# Shaping a nanobody against ComFB

The target is competence protein ComFB from Bacillota.

Target sequence: MVVNYMEEIVENYLNNVLKTDKTYADTCKCSSCMDDMMAKALNNLKPYYITTKKGEIFAEYSSLETQHQAEVITEVIKAIEFVTKNKKHQ

Starting nanobody: QVQLVETGGGLVQPGGSLRLSCTASGFTSSNPILTWYRQAPGKQRELVAVIQAGTGSTNYTDSVRGRFTISRDNTKNMVYLQMNSLKPEDTAVYYCNVFINPSWGQGTQVTVSS

This is the structural model for those sequences.
């Protein structure tokens, strides 16, 4: 199965930040706002397509994540900031 | 407990330079991800720069790219933000922090007067 590995990385960072970082405690976490944050971050990141078997991720893909970690974190935080600034509800 | 203390702010003319310093300690990870944020009066706090301490990987928000440089001295537990070509819109309180579980300090004021 072919997947964009960047989607998994961004979702994991986004969920972790919103659950644990008190800076964003008031950020709306509804499915619509979460989808907006995901889309915003992913549209500013280059996709990384990989092949998986039952969700297996090879170690070589982990090293690519580490090399681009600052860029991914930047776009995740910017996505939260963008959606917070433009949210439609409380 | 992560402890973060920002220093190096001040008043500077447009086009000038400042170097912010952050003493960072109490990390549970040997390779923390360190950040600079800023907040201007009446504005939302915004990300400025990110560094992954282990790899040295860095990134910046678009408004500061090419003008600001984040760096770390692991031997002294110091994080720096070198700010060049400063503009009035860079006026803000600057905070350093850690990605995930931040602990916000007092920050350091940077004022770029026209």
């Amino acid at each position: 199965m072919v997947v964009n590995y960047m989607e998994e990385i961004v979702e994991n960072y986004l969920n972790n930040v919103l659950k644990t970082d008190k800076t964003y405690a008031d950020t709306c976490k509804c499915s619509s706002c979460m989808d907006d944050m995901m889309a915003k971050a992913l549209n500013n990141l280059k996709p990384y397509y990989i092949t998986t078997k039952k969700g297996e991720i090879f170690a070589e893909y982990s090293s690519l994540e580490t090399q681009h970690q600052a860029e991914v974190i930047t776009e995740v935080i910017k996505a939260i900031e963008f959606v917070t600034k433009n949210k439609k509800h409380q | 407990q992560v402890q973060l203390v920002e220093t190096g702010g001040g008043l500077v003319q447009p086009g000038g330079s400042l170097r912010l310093s952050c003493t960072a300690s109490g990390f549970t990870s040997s390779n923390p991800i360190l950040t600079w944020y800023r907040q201007a009066p009446g504005k939302q706090r915004e990300l400025v720069a990110v560094i992954q301490a282990g790899t040295g990987s860095t990134n910046y928000t678009d408004s500061v790219r090419g003008r600001f440089t984040i760096s770390r001295d692991n031997t002294k537990n110091m994080v720096y933000l070198q700010m060049n070509s400063l503009k009035p819109e860079d006026t803000a309180v600057y905070y350093c922090n850690v990605f995930i579980n931040p602990s916000w300090g007092q920050g350091t004021q940077v004022t770029v007067s026209s």

All structures and binding changes here are a model's predictions, not measurements.

## 1. N59T, I100S, N101Q and P102H

With N59T, I100S, N101Q and P102H (numbered sequentially along the chain), predicted binding is essentially unchanged. In CDR2, Thr59 keeps asparagine's contacts with target Ala70, Glu71 and Thr74, and adds hydrogen bonds to Thr74 and the Ala70 backbone. In CDR3, His102 adds a hydrogen bond to target Asp21, but Ser100 loses isoleucine's packing against target Asn16 and Val17. Binder position 101 makes no lasting contact either way. Gains and losses may cancel, and the starting nanobody remains the current lead.

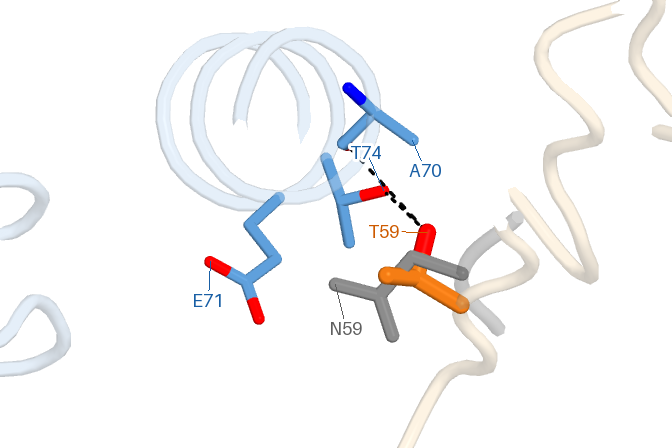
N59T beside target Ala70, Glu71 and Thr74, with the old side chain gray, the new one orange and the target's residues blue. Dashes in these pictures mark polar contacts in a single prediction; the text goes by what most predictions agree on, which may be fewer bonds.

## 2. I33A and F99L

Together, I33A and F99L are predicted to weaken binding sharply. In the current lead, Ile33 of CDR1 rests against target Gln69 and Ile73, while Phe99 of CDR3 spans target Tyr13, Val17, Ile73 and Ile77. The variant cannot be placed reliably on the target. Shrinking both side chains probably leaves this largely hydrophobic surface poorly covered.

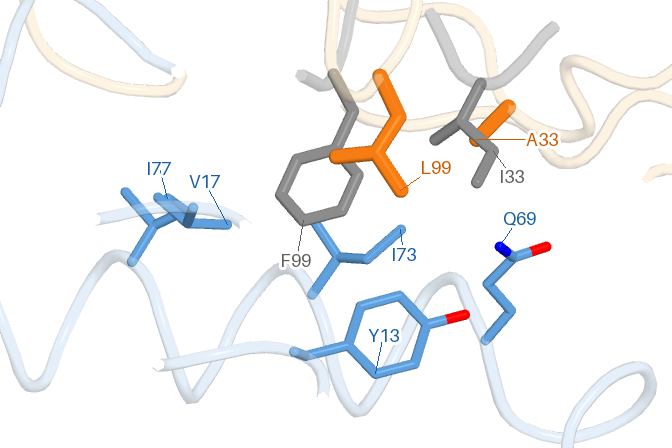
F99L and I33A with target Tyr13, Val17, Gln69, Ile73 and Ile77.

## 3. I100L and P102D

The modelled interface improves with I100L and P102D. Binder Leu100 meets target Asn16 and Val17, as isoleucine does, and Asp102 lies against target Lys22, whereas proline contacts Asp21. Leucine's branching may fit better, and a carboxylate may suit the nearby lysine, although no salt bridge appears. Their contributions cannot be separated, and both are carried forward into the current lead.

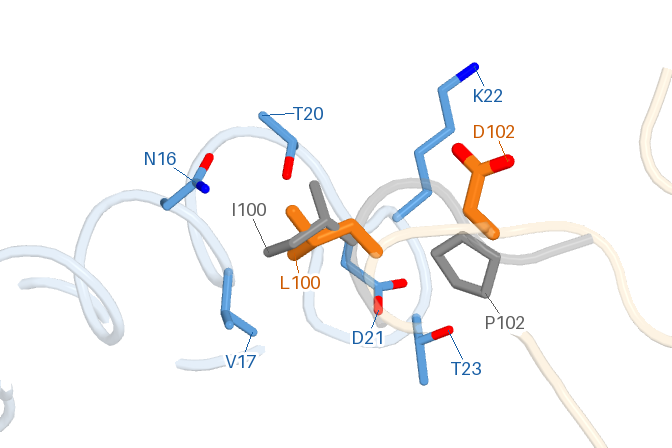
I100L and P102D with target Asn16, Val17, Asp21 and Lys22.

## 4. L100G and D102P

Predicted binding is reduced by L100G and D102P. Binder Pro102 still reaches target Lys22, but Gly100 has no side chain to replace leucine against target Asn16 and Val17. Binder Val50 also loses contact with target Ile73. Lost packing is a plausible cause, and removing the negative charge may add to it.

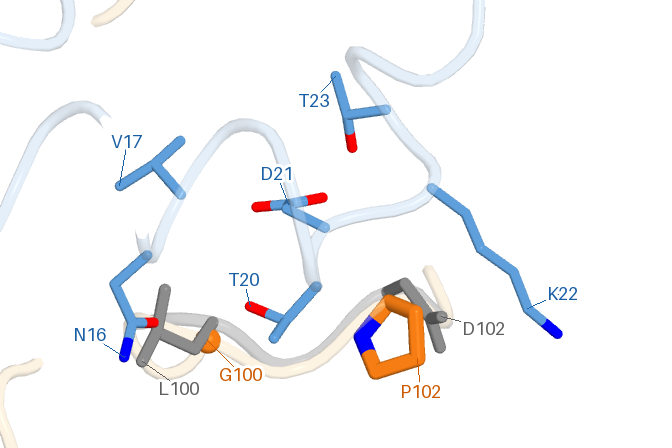
D102P and L100G near target Asn16, Val17, Asp21 and Lys22.

## 5. S57N, T58H, F99W and L100F

S57N, T58H, F99W and L100F leave predicted binding about the same. Binder Trp99 retains target Val17, Ile73 and Ile77 but gives up Tyr13, while Phe100 preserves leucine's contacts. In CDR2, Asn57 turns a faint contact into a hydrogen bond with the target's Gln67 backbone, and His58, like threonine, only grazes target Ala70. CDR3 appears to accommodate larger aromatic groups without clear benefit, so the current lead stays.

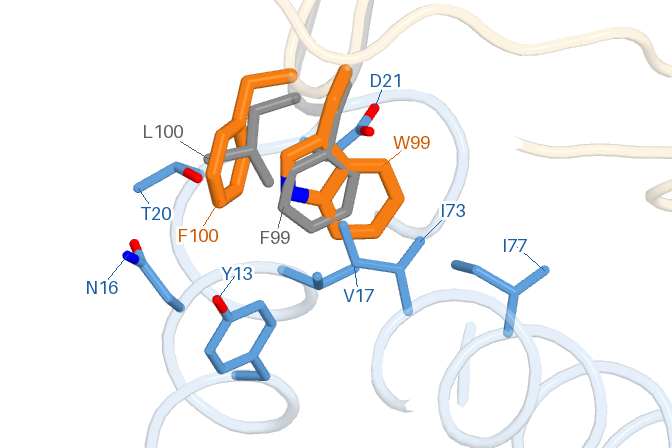
F99W and L100F among target Tyr13, Asn16, Val17, Ile73 and Ile77.

## 6. S57L and N59Y

The pair S57L and N59Y is predicted to impair binding. Binder Leu57 remains marginal near target Gln67, and Tyr59 meets the same target residues as asparagine. The larger differences lie elsewhere: binder Gln44 loses its hydrogen bond to the target's Glu81 backbone, Val50 leaves target Ile73, and Gln52 trades its bond to target Gln69 for backbone bonds at Thr66 and Ala70. The added bulk may shift how the nanobody sits on the helix.

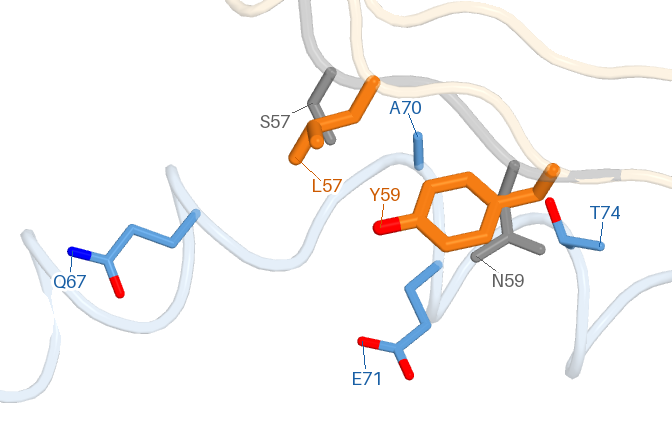
N59Y and S57L with target Gln67, Ala70, Glu71 and Thr74.

## 7. V50A and D102G

With V50A and D102G, the modelled interface deteriorates severely. In the current lead, Val50 of CDR2 contacts target Ala70 and Ile73, and Asp102 contacts target Lys22. No dependable arrangement emerges for the variant. Alanine may leave a gap against the helix and glycine may loosen CDR3, but either could dominate.

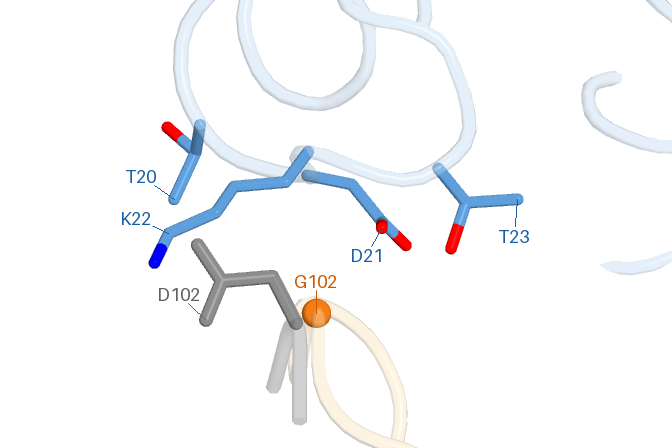
D102G beside target Thr20, Asp21, Lys22 and Thr23.

## 8. F99L and D102P

Predicted binding is greatly reduced by F99L and D102P. Where binder Phe99 bridges target Tyr13, Val17, Ile73 and Ile77, leucine reaches only Ile73. Binder Pro102 leaves target Lys22 and merely brushes Thr20. Design 4 also contains D102P and suffers less, which suggests that the broad aromatic ring matters, although neither design isolates a substitution.

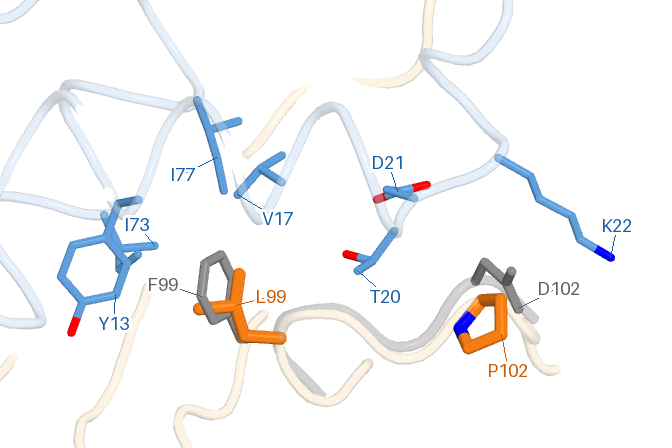
F99L and D102P with target Tyr13, Val17, Thr20, Lys22, Ile73 and Ile77.

## 9. V50I and S57T

After V50I and S57T, the modelled interface is about as good as before. Each substitution adds a carbon to CDR2. Ile50 contacts target Ala70 and Ile73 just as valine does, Thr57 stays peripheral, and binder Asn59 loses touch with target Glu71. These conservative changes seem to fit without finding new partners, and neither is kept.

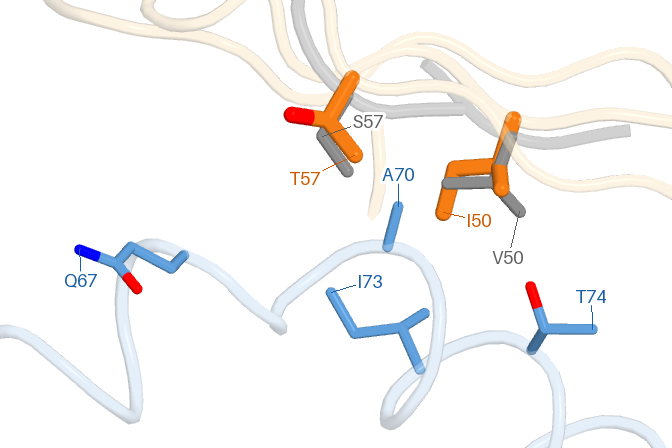
V50I and S57T near target Gln67, Ala70, Ile73 and Thr74.

## 10. F99I and D102Y

F99I combined with D102Y is predicted to impair binding heavily. The complex is too uncertain for new contacts to be read. Like leucine, isoleucine at binder position 99 is hydrophobic but probably lacks the reach to span target Val17, Ile73 and Ile77. Replacing the binder's aspartate with a bulky tyrosine near target Lys22 could also contribute.

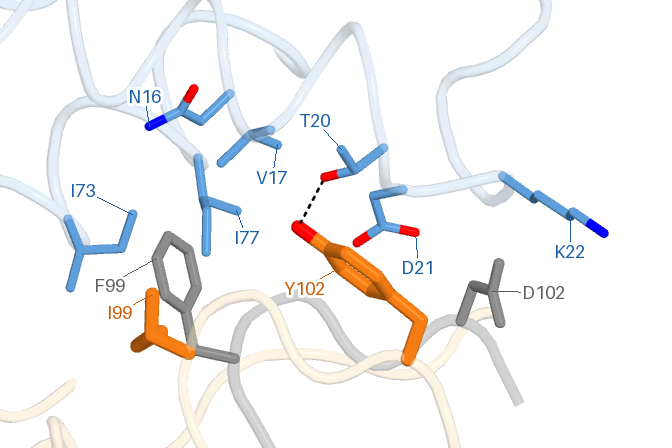
F99I and D102Y with target Val17, Asp21, Lys22, Ile73 and Ile77.

## 11. I33G and Q52L

The modelled interface deteriorates markedly with I33G and Q52L. Glycine removes the binder side chain that covers target Gln69 and Ile73, while leucine cannot reproduce the hydrogen bond from binder Gln52 to target Gln69. Losing packing and polar pairing at one spot may explain the result, though the variant has no trustworthy placement to confirm it.

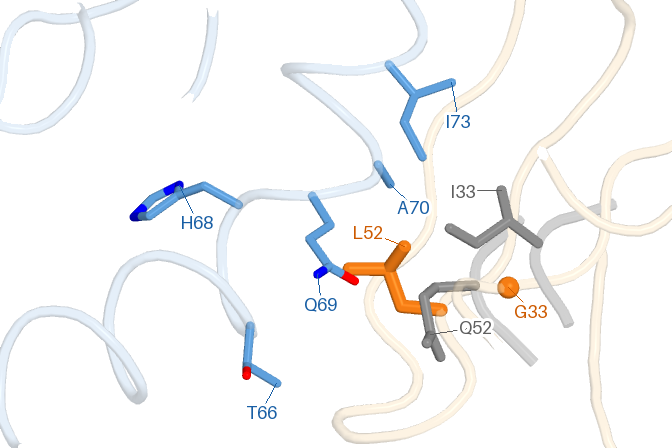
Q52L and I33G beside target Thr66, Gln69, Ala70 and Ile73.

## 12. I33G and L100Y

I33G and L100Y are predicted to weaken binding drastically. Again the nanobody's position is unresolved. Since design 5 accommodates phenylalanine at binder position 100, against target Asn16 and Val17, suspicion falls more on the loss of binder Ile33 from target Gln69 and Ile73. A penalty from tyrosine's hydroxyl cannot be excluded.

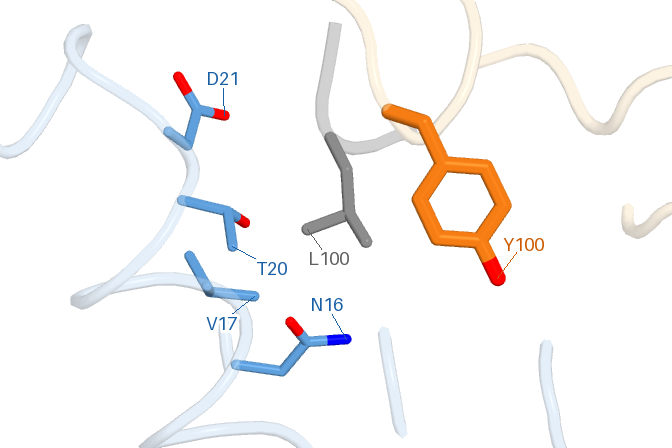
L100Y, laid onto the earlier design's pose, with target Asn16, Val17, Thr20 and Asp21.

## 13. T55S and D102S

Predicted binding is improved by T55S and D102S. Binder Ser102 keeps aspartate's contact with target Lys22 and adds a hydrogen bond to its backbone. Position 55 in CDR2 only skims target Thr66 before and after. The new bond is the likelier explanation, since a small polar residue can approach a loop's main chain closely. This design becomes the current lead, with both substitutions retained.

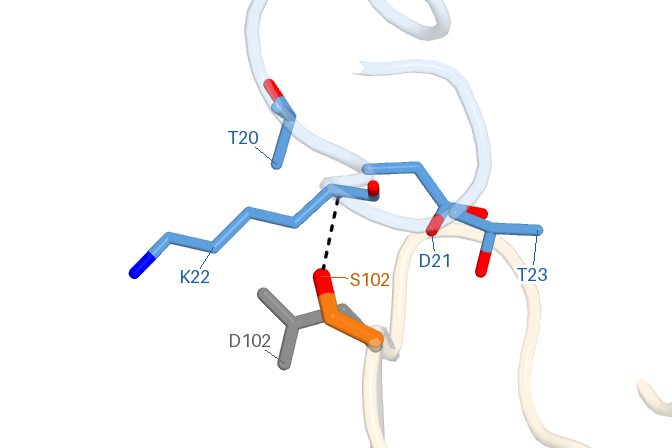
D102S with target Thr20, Asp21, Lys22 and Thr23.

## 14. V50L, S57K, N101P and S102I

With V50L, S57K, N101P and S102I, predicted binding is sharply reduced. In the current lead, Val50 fits against target Ala70, Ile73 and Thr74, Ser102 bonds to target Lys22, and Ser57 and Asn101 hardly engage. Leucine may fit the helix poorly, proline may distort CDR3, and isoleucine lacks serine's hydroxyl. Without a reliable complex, these remain possibilities.

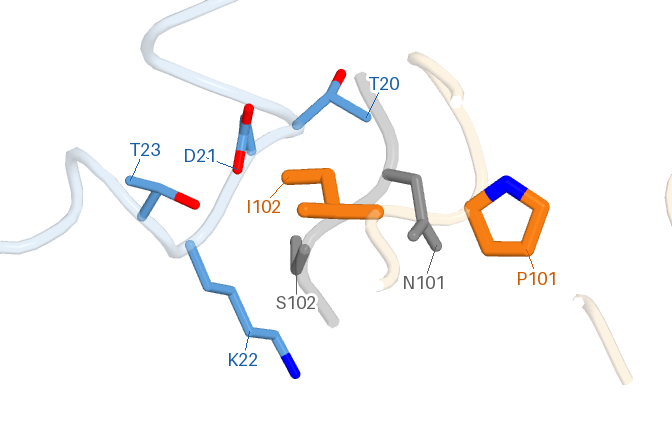
S102I and N101P, overlaid on the earlier design's pose, near target Thr20, Asp21, Lys22 and Thr23.

## 15. S57Q, N59L, N101R and S102H

S57Q, N59L, N101R and S102H are predicted to impair binding severely. Leucine removes the binder's amide beside target Glu71 and Thr74, histidine replaces the serine bonded to target Lys22, and the other substitutions enlarge peripheral residues. The new contacts cannot be established, so the cause is unclear. His102 also occurs in design 1 without a net penalty, which cautions against blaming it alone.

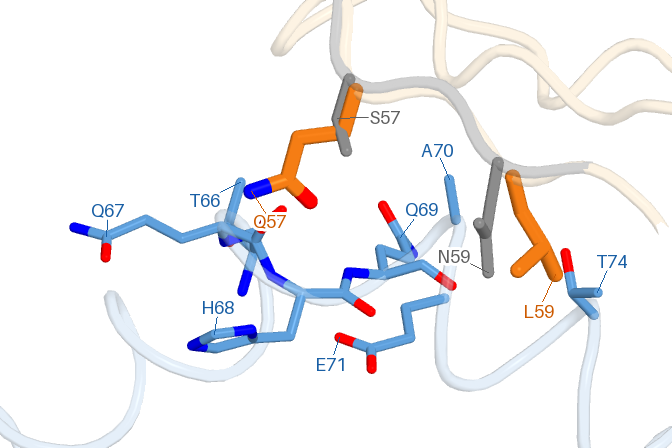
N59L and S57Q, placed on the earlier design's pose, with target Gln67, Ala70, Glu71 and Thr74.

## 16. I33W, Q52N, S57D and T58P

I33W, Q52N, S57D and T58P are predicted to strengthen binding. Binder Trp33 keeps target Gln69 and Ile73 and extends to Thr66 and Ala70, while the shorter Asn52 gives up the bond to Gln69. Formerly marginal binder positions now engage: Asp57 lies against target Thr66 and Gln67, and the backbone of Pro58 hydrogen-bonds to Gln67.

Nearby, binder Ser55 settles against target Thr66 and binder Thr61 against target Lys78. Binder Asn59 exchanges packing for a hydrogen bond at target Thr74, and Val50 loses target Ile73. The broad indole and an adjusted CDR2 plausibly cover the helix better together. All four substitutions enter the current lead.

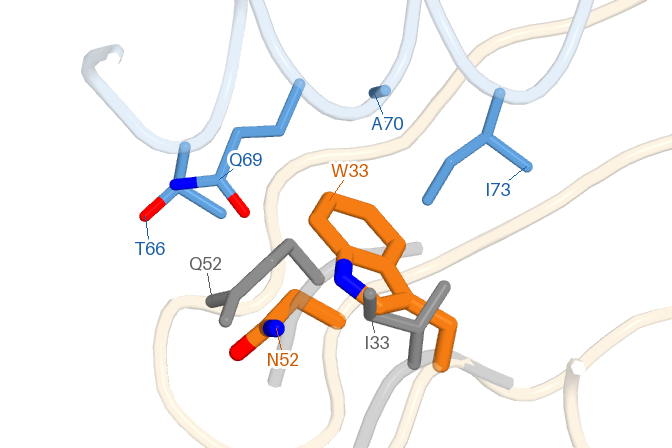
I33W and Q52N beside target Thr66, Gln69, Ala70 and Ile73.

## 17. P58H and L100G

The modelled interface deteriorates greatly with P58H and L100G. Binder His58 loses the backbone bond to target Gln67. Gly100 gives up leucine's packing against target Asn16, Val17 and Thr20, leaving only glancing contacts, and binder Ser102 loses its bond to target Lys22. Weakening CDR2 and CDR3 contacts at once may explain the size of the drop.

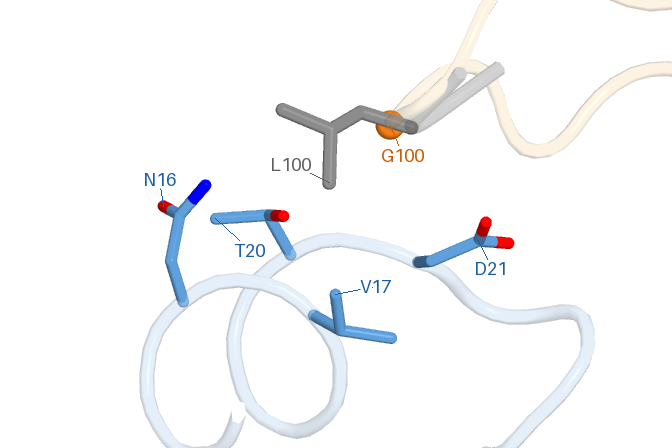
L100G with target Asn16, Val17, Thr20 and Asp21.

## What ComFB wants from a binder

Design 16 is the best overall, with a confidently modelled interface and predicted binding greatly improved over the start. It carries I33W, Q52N, T55S, S57D, T58P, I100L and P102S.

Final nanobody: QVQLVETGGGLVQPGGSLRLSCTASGFTSSNPWLTWYRQAPGKQRELVAVINAGSGDPNYTDSVRGRFTISRDNTKNMVYLQMNSLKPEDTAVYYCNVFLNSSWGQGTQVTVSS

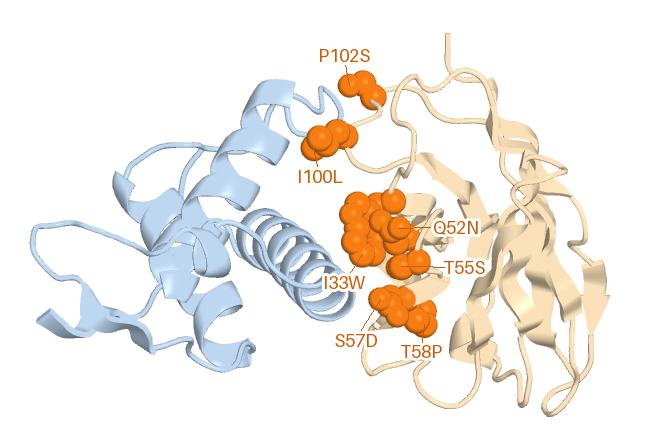
The whole final complex, with the target pale blue, the binder pale orange and side chains that differ from the start as orange spheres.

The predictions favor broad hydrophobic coverage of the target's helices around Val17, Ile73 and Ile77. On the binder, this means an aromatic residue at 99, a large side chain such as tryptophan at 33, leucine or phenylalanine at 100, and valine or isoleucine at 50. The unvaried framework residues Tyr37, Gln44, Leu47 and Trp104 also contribute contacts.

Around that core, the predictions favor compact, mostly polar binder residues: Ser102 beside target Lys22, Asp57 and Pro58 beside target Gln67, and Asn59 beside target Thr74. They disfavor designs with alanine or glycine at 33, alanine at 50, an aliphatic residue at 99, glycine at 100, or bulky residues at both 57 and 59. Because every design changes several positions, these preferences are inferences from combinations.